# Reading a minibinder's interface with a CopY regulator, swap by swap

A phenylalanine sits on a loop near the start of our target, a CopY family transcriptional regulator from an unclassified Chloroflexota bacterium. Around it lies a mostly helical site, rich in leucines and edged with charged side chains. Facing that site is a three-helix minibinder of 65 residues.

Target: MAEPSIRRLRRLGPDEKFLGPLESAVMDRLWKRGQATVREIVDDLGKTRSLAYTTVMTIMTRLHTKGLLQRDRDGKTYVYRPAFTQAQHRERLSRELVRGLVSEFGDVALAHFAAELEGVDAGHRAALRRIAANEGGRAAR

Starting binder: SENEIVKLVIMILELIDKNLPLSKPQARLVRKYIKLLKRALRKGEITDDEGIEIFFEFKKEFESA

Computed backbone of the complex, before any changes:
């Protein structure tokens, strides 16, 4: 059996929690600009990619539906902006990672990882400990 | 800073391999995902969102192993 590649492991659709590669590229541009129309994003990405306007429009509409973009009407077009910062997105990803770790391996795994964390970047260590300490007191149902 | 979450996923998988009592199929699975992620990271072909998604694919397969 052929060794799996990243492309074979991708399963991206409208209901996915996580960004696909093109969605990530669009969000990266919006985080850098602050806001943009579809055409502005098409122009930005078209410098390194061959992308149809309708492809980018579909992506930005989907990101809006997912709650990752807000939009306002300006005449006959929409101006999109990120609903939250890149740092907030990264924090959400960190929380999802720790939730997945705890759900599969339990608190015993976290105790082992805490013992090994002294040589790991302080930011990563703090993030893991904060989320493992049941950040905000929320419990999954 | 770039690919910070992918690097964290790799670190977590390595800690699982090192510290948890794994069956042989489980150990092979963990090491397969470490190799995949390290290759993708080296090639610049992965985003942080994809890294998380791959961790959840690993978890799903691990539950079945």
């Amino acid at each position: 059996m052929a060794e799996p590649s990243i492309r074979r492991l991708r399963r991206l659709g409208p209901d996915e929690k996580f960004l696909g590669p093109l969605e990530s590229a669009v969000m990266d541009r919006l985080w850098k600009r602050g806001q943009a129309t579809v055409r502005e994003i098409v122009d930005d990405l078209g410098k390194t990619r061959s992308l149809a306007y309708t492809t980018v429009m579909t992506i930005m509409t989907r990101l809006h539906t997912k709650g990752l973009l807000q939009r306002d009407r300006d005449g006959k077009t929409y101006v999109y902006r990120p609903a939250f910062t890149q740092a907030q997105h990264r924090e959400r990803l960190s929380r999802e990672l720790v939730r997945g770790l705890v759900s599969e391996f339990g608190d015993v795994a976290l105790a082992h990882f805490a013992a090994e964390l002294e040589g790991v970047d302080a930011g990563h260590r703090a993030a893991l400990r904060r989320i493992a300490a049941n950040e905000g007191g929320r419990a999954a149902r | 800073s770039e690919n910070e979450i992918v690097k964290l996923v790799i670190m977590i998988l390595e800690l699982i391999d090192k510290n948890l009592p794994l069956s042989k199929p489980q150990a092979r699975l963990v090491r397969k995902y470490i190799k995949l992620l390290k290759r993708a990271l080296r090639k610049g072909e992965i985003t942080d969102d994809e890294g998380i998604e791959i961790f959840f694919e690993f978890k799903k397969e691990f539950e079945s192993a």

Every structure here is computed, as is every verdict on whether a swap strengthens, weakens or preserves binding; nothing is measured. Each trial begins from the best design so far.

## Trial 1: K32R, D48L and F56N

Given K32R, D48L and F56N, the model expects much weaker binding. In the binder, Lys32 on helix 2 meets target Pro4, while on helix 3 Asp48 grazes target Arg90 and Leu93, and Phe56 covers target Phe18, Glu96 and Gly100. The variant has no reliable pose. Trading that ring for a small polar group could be costly, but the swaps share the blame.

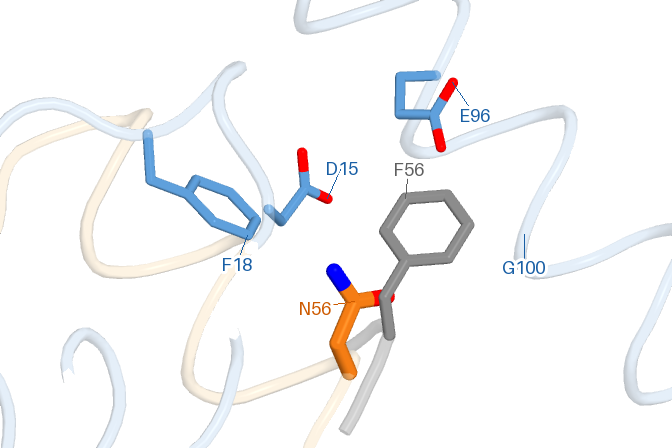
F56N near target Asp15, Phe18, Glu96 and Gly100, with the old side chain gray, the new one orange and target residues blue. Each close-up shows one of several predicted models, with close polar atoms joined by dashes; a bond that most other predictions lack is treated as absent in the text.

## Trial 2: M11F

Per the model, M11F probably leaves recognition intact. Methionine and phenylalanine both rest against target Val120 from the binder's helix 1, so the ring seems to add little. Met11 stays.

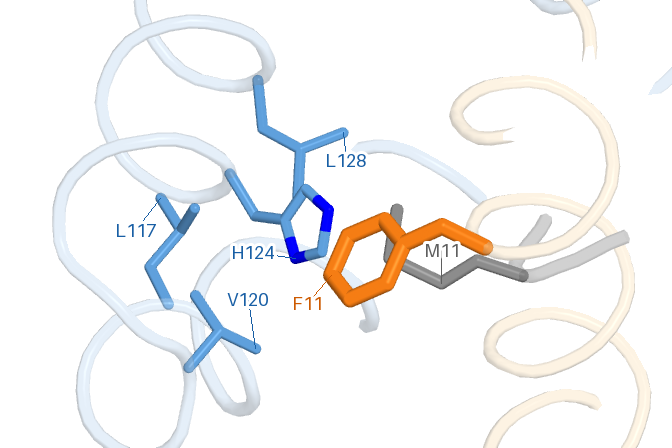
M11F beside target Leu117, Val120, His124 and Leu128.

## Trial 3: K59S

With K59S on the binder, predicted affinity matches the best design so far. Lys59, on helix 3, lies along target Gly100 and Glu104 and hydrogen-bonds to Ser103. Serine bonds to target Glu104 instead, and binder Met11 picks up target Leu117, which may even things out. The swap is not kept.

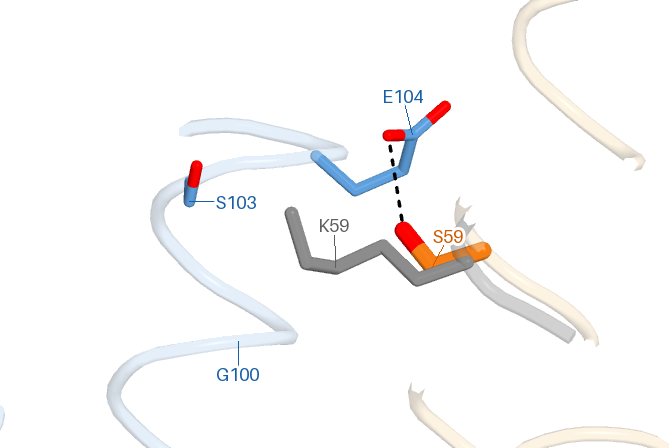
K59S with target Gly100, Ser103 and Glu104.

## Trial 4: L8R, R39K, F56M and E63L

Between the best design so far and the L8R, R39K, F56M, E63L variant, the former is predicted to bind far better. Binder Leu8, on helix 1, contacts target Leu97 and His124, Arg39 pairs with target Glu3, and Glu63 sits near the like-charged target Glu104. No dependable pose emerges. A charge against Leu97 and the loss of the binder's Phe56 ring are both plausible causes.

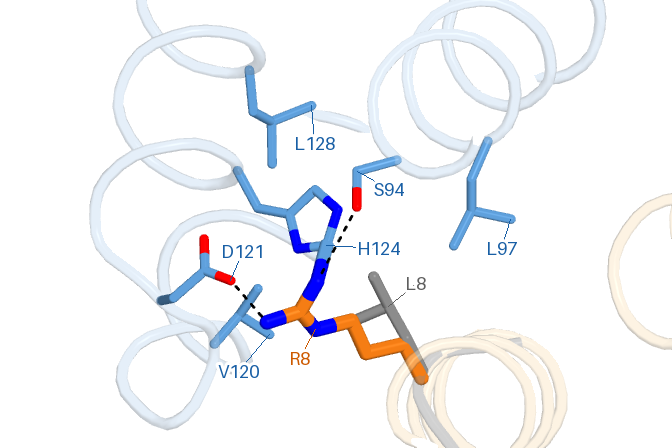
L8R among target Leu97, Val120, Asp121, His124 and Leu128.

## Trial 5: F56L

As a result of F56L, predicted affinity decreases. Leucine still reaches target Phe18 but lets go of Glu96 and Gly100, and new contacts from binder Met11 and Leu15 to target Leu117 don't compensate. Glycine has no side chain, so a broad ring may be needed to cover the exposed helix there. That would also fit the earlier asparagine and methionine variants.

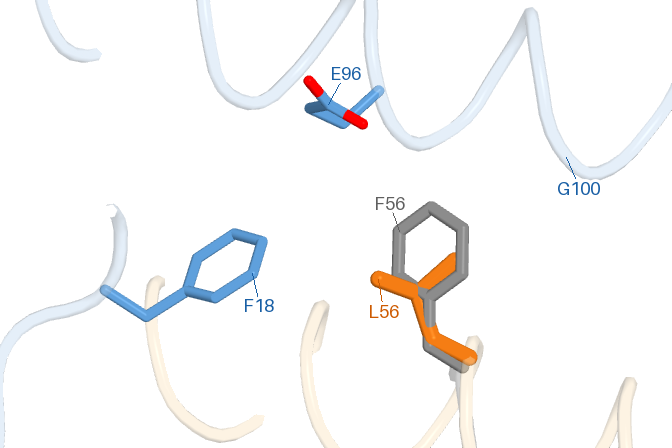
F56L facing target Phe18, Glu96 and Gly100.

## Trial 6: L8G, L36G and E57G

Given L8G, L36G and E57G, the model expects diminished binding. The swaps strip binder Leu8 from target Leu97 and His124, Leu36 from target Ser5, Ile6 and Leu9, and Glu57 from the edge of target Leu9. The variant's placement is uncertain. Besides removing packing, a glycine in each helix may loosen the binder's fold.

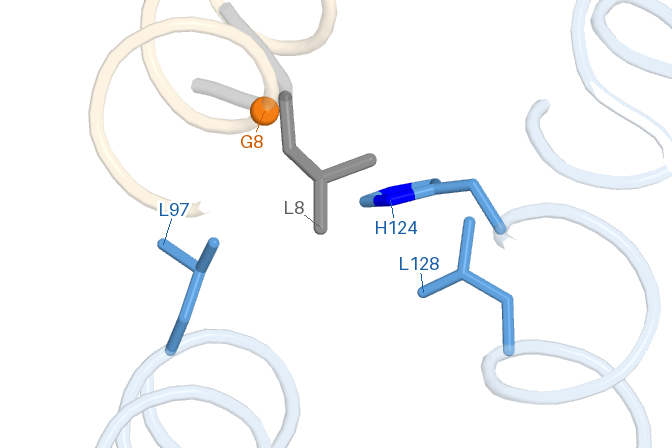
L8G near target Leu97, His124 and Leu128.

## Trial 7: K35L, E53F, F55W and E63I

Per the model, K35L, E53F, F55W and E63I together probably preserve recognition. Binder position 53 moves from target Phe18 to Leu9, Gly13 and Pro14, while Trp55 covers target Leu97, Gly100 and Leu101 just as Phe55 does. Binder Ile63 meets target Glu104 without the like charge, and Leu35 loses a faint touch on target Glu3. Gains and losses may cancel, and none of the swaps is kept.

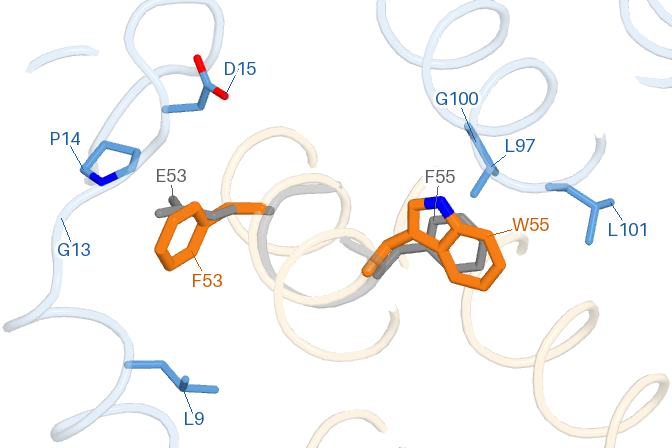
E53F and F55W with target Leu9, Gly13, Pro14, Leu97, Gly100 and Leu101.

## Trial 8: D49T

With D49T on the binder, predicted affinity falls far below the best design so far. Asp49, near the start of helix 3, nestles against target Phe18, Leu19 and Leu93, hydrogen-bonding to His89 and the Leu19 backbone. Threonine yields no trustworthy pose. Branched and uncharged, it probably can't reproduce the carboxylate's bonds, which suggests that they anchor the binder.

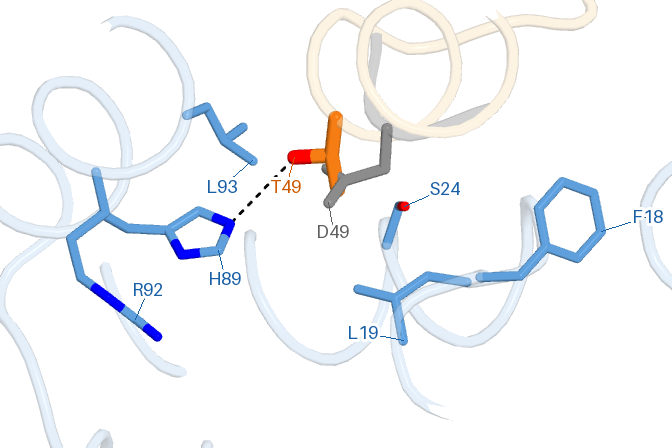
D49T among target Phe18, Leu19, Ser24, His89, Arg92 and Leu93.

## Trial 9: L20F

Between the best design so far and the L20F variant, the model favors neither. From the loop after the binder's helix 1, both side chains touch target Phe105 and Ala109. Either hydrophobic shape seems to serve, and Leu20 remains.

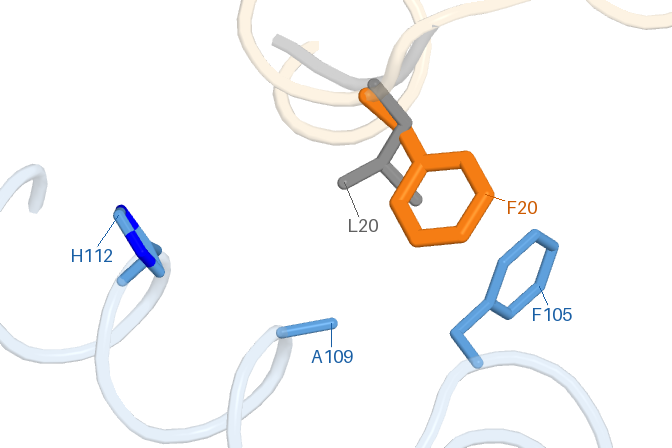
L20F beside target Phe105, Ala109 and His112.

## Trial 10: N19P, E50V, E57R and K59R

As a result of N19P, E50V, E57R and K59R, predicted affinity drops sharply. Binder Glu50 gives up a salt bridge to target Arg10, and proline replaces Asn19, which brushes target His112 and Glu116 from the end of helix 1. The arginines replace binder residues near target Leu9 and Glu104. With no credible pose, the lost bridge and a distorted helix end are only suspects.

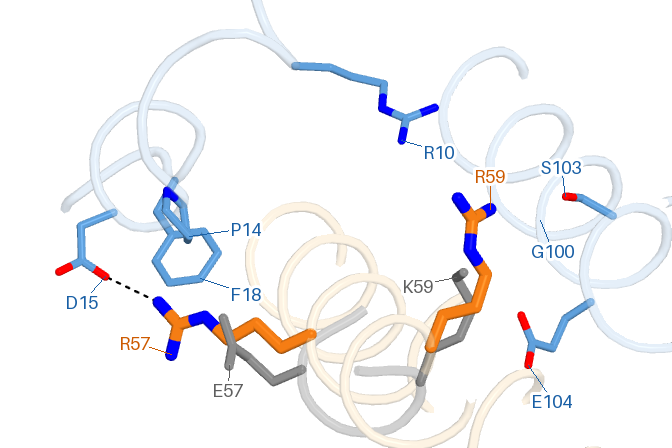
K59R and E57R with target Arg10, Pro14, Phe18, Gly100, Ser103 and Glu104.

## Trial 11: K18N, R39Y, I52W and E57R

Given K18N, R39Y, I52W and E57R, the model expects greatly diminished binding. Binder Ile52, on helix 3, fits among target Phe18, Leu93 and Leu97, where tryptophan may be too bulky. Binder Arg39 also loses its salt bridge to target Glu3, while Lys18 and Glu57 had only glancing contacts. The model finds no convincing pose, and no swap can be singled out.

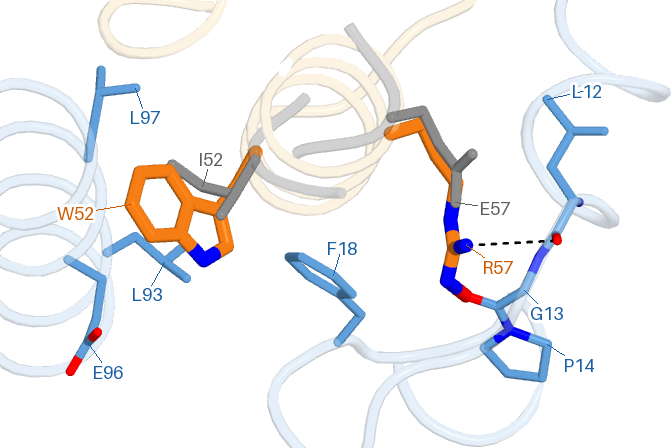
I52W and E57R near target Leu12, Pro14, Phe18, Leu93, Glu96 and Leu97.

## Trial 12: L15M

Per the model, L15M probably enhances recognition by a large margin. Leu15, on the binder's helix 1, touches target Phe113 and Glu116. Methionine keeps Glu116 and reaches target Leu101 and His112, while binder Ile12 takes up Phe113. A longer, flexible, unbranched chain seems to fill this space better. The variant becomes the best design so far.

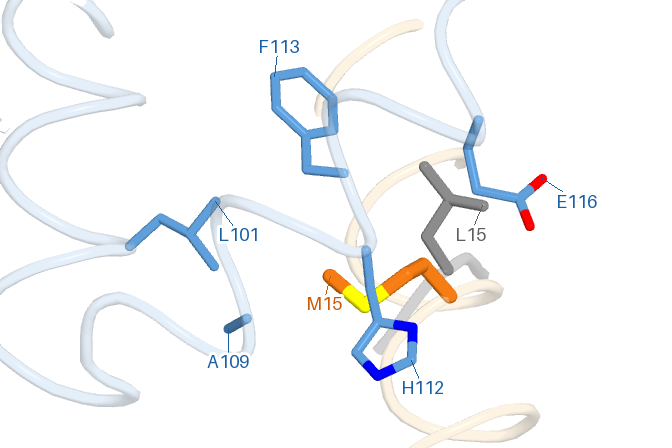
L15M among target Leu101, Ala109, His112, Phe113 and Glu116.

## Trial 13: E53R, K59R and E61D

With E53R, K59R and E61D on the binder's helix 3, predicted affinity rises above the best design so far. Glu53 lay against target Leu12 and Phe18; Arg53 spans target Leu9, Asp15 and Phe18 and hydrogen-bonds to the Gly13 backbone. Position 61 trades a graze on target Pro4 for a salt bridge to Arg8, which also bonds to binder Tyr33. Arg59 repeats the lysine's contacts.

The new polar links may explain the gain, though no swap is tested alone. All three carry forward.

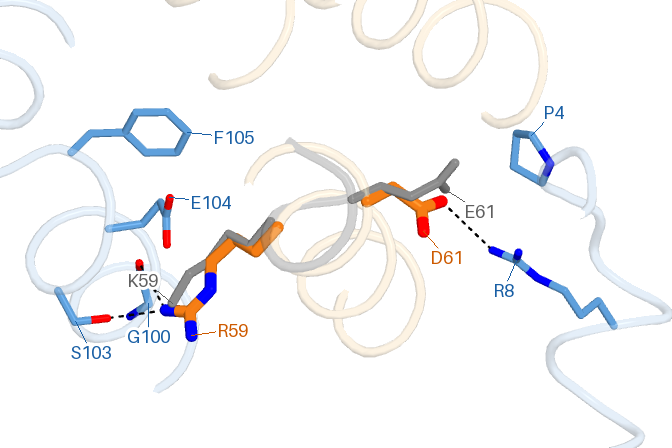
K59R and E61D with target Pro4, Arg8, Gly100, Ser103 and Glu104.

## Trial 14: I12F, E50F and R59H

Between the best design so far and the I12F, E50F, R59H variant, the former is by far the better predicted binder. Binder Phe12 trades target Leu97 for Phe105, and Phe50 leans on target Ile6, Leu9 and Arg10 but cannot form the salt bridge. Binder His59 bonds to target Glu104 instead of Gly100 and Ser103. Binder Glu4 and Leu8 also lose packing, hinting that extra bulk displaces helix 1.

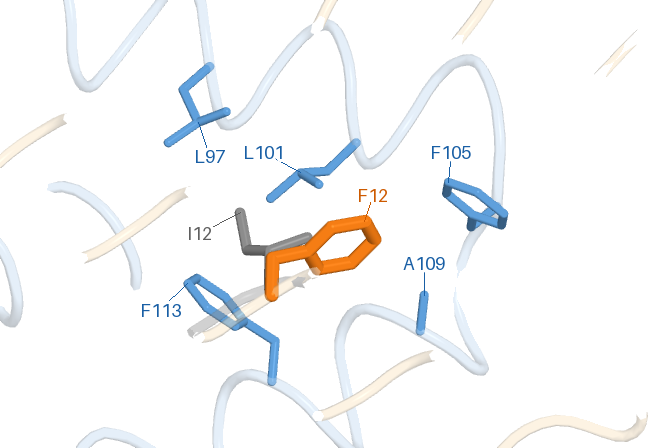
I12F facing target Leu97, Leu101, Phe105, Ala109 and Phe113.

## Trial 15: I12A, K24S, I52V and E57Q

As a result of I12A, K24S, I52V and E57Q, predicted affinity increases. Binder Ala12 keeps target Phe113 but releases Leu97 and Leu101, and binder Ile16 takes up Leu101. Binder Val52 also releases target Leu97, holding Phe18, Leu93 and Glu96. Position 57 exchanges a salt bridge with target Arg8 for packing on Leu9, and position 24 has no lasting contact either way.

The contacts don't readily explain the gain, though smaller side chains might let the helices settle better. All four swaps carry forward.

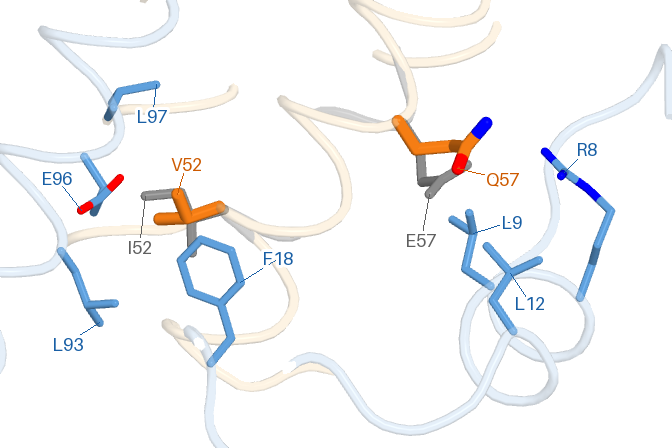
I52V and E57Q near target Arg8, Leu9, Phe18, Leu93, Glu96 and Leu97.

## Trial 16: M11I

Given M11I, the model expects essentially unaltered binding. Isoleucine keeps target Phe113 and Glu116 but loses Val120. As with phenylalanine earlier, this binder position seems tolerant of hydrophobic alternatives. Met11 stays.

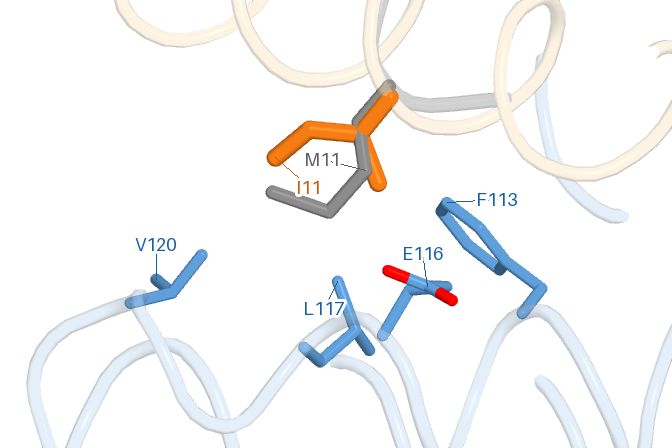
M11I beside target Phe113, Glu116, Leu117 and Val120.

## What this target wants

The best design overall comes from trial 15 and carries I12A, L15M, K24S, I52V, E53R, E57Q, K59R and E61D. Its modelled interface is confident, and it is predicted to bind far better than the start.

Final binder: SENEIVKLVIMALEMIDKNLPLSSPQARLVRKYIKLLKRALRKGEITDDEGVRIFFQFRKDFESA

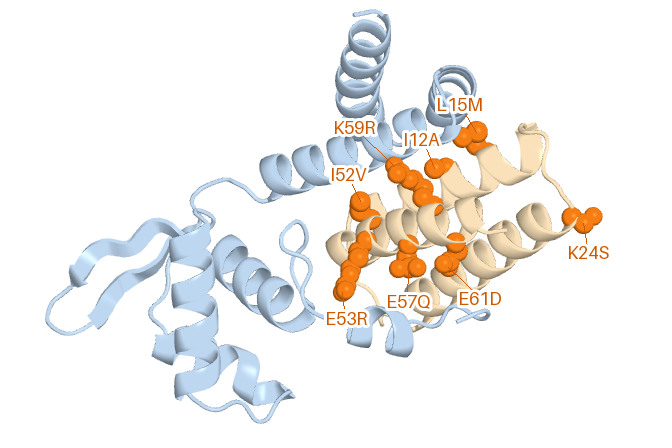
The final complex, with the target pale blue, the binder pale orange and side chains that differ from the start as orange spheres.

The predictions favor three binder residues most clearly, each supported by a lone swap. Asp49 supplies a carboxylate for target His89, Arg92 and the Leu19 backbone. Phe56 lays a ring across target Phe18, Glu96 and Gly100. Met15 threads a flexible hydrophobic chain among target Leu101, His112 and Phe113.

Evidence from combined swaps is softer. It favors small side chains at binder positions 12 and 52, hydrophobic ones at 8, 36 and 55, acids at 50 and 61 facing target Arg10 and Arg8, and arginine at 53 along the target's loop. Binder positions 11 and 20 accept other hydrophobic residues, and 59 accepts serine.

The predictions argue against threonine at 49, shrinking the ring at 56 and, more tentatively, large aromatics at 12 or 52, removing the acid at 50, or putting glycines in the binder's helices.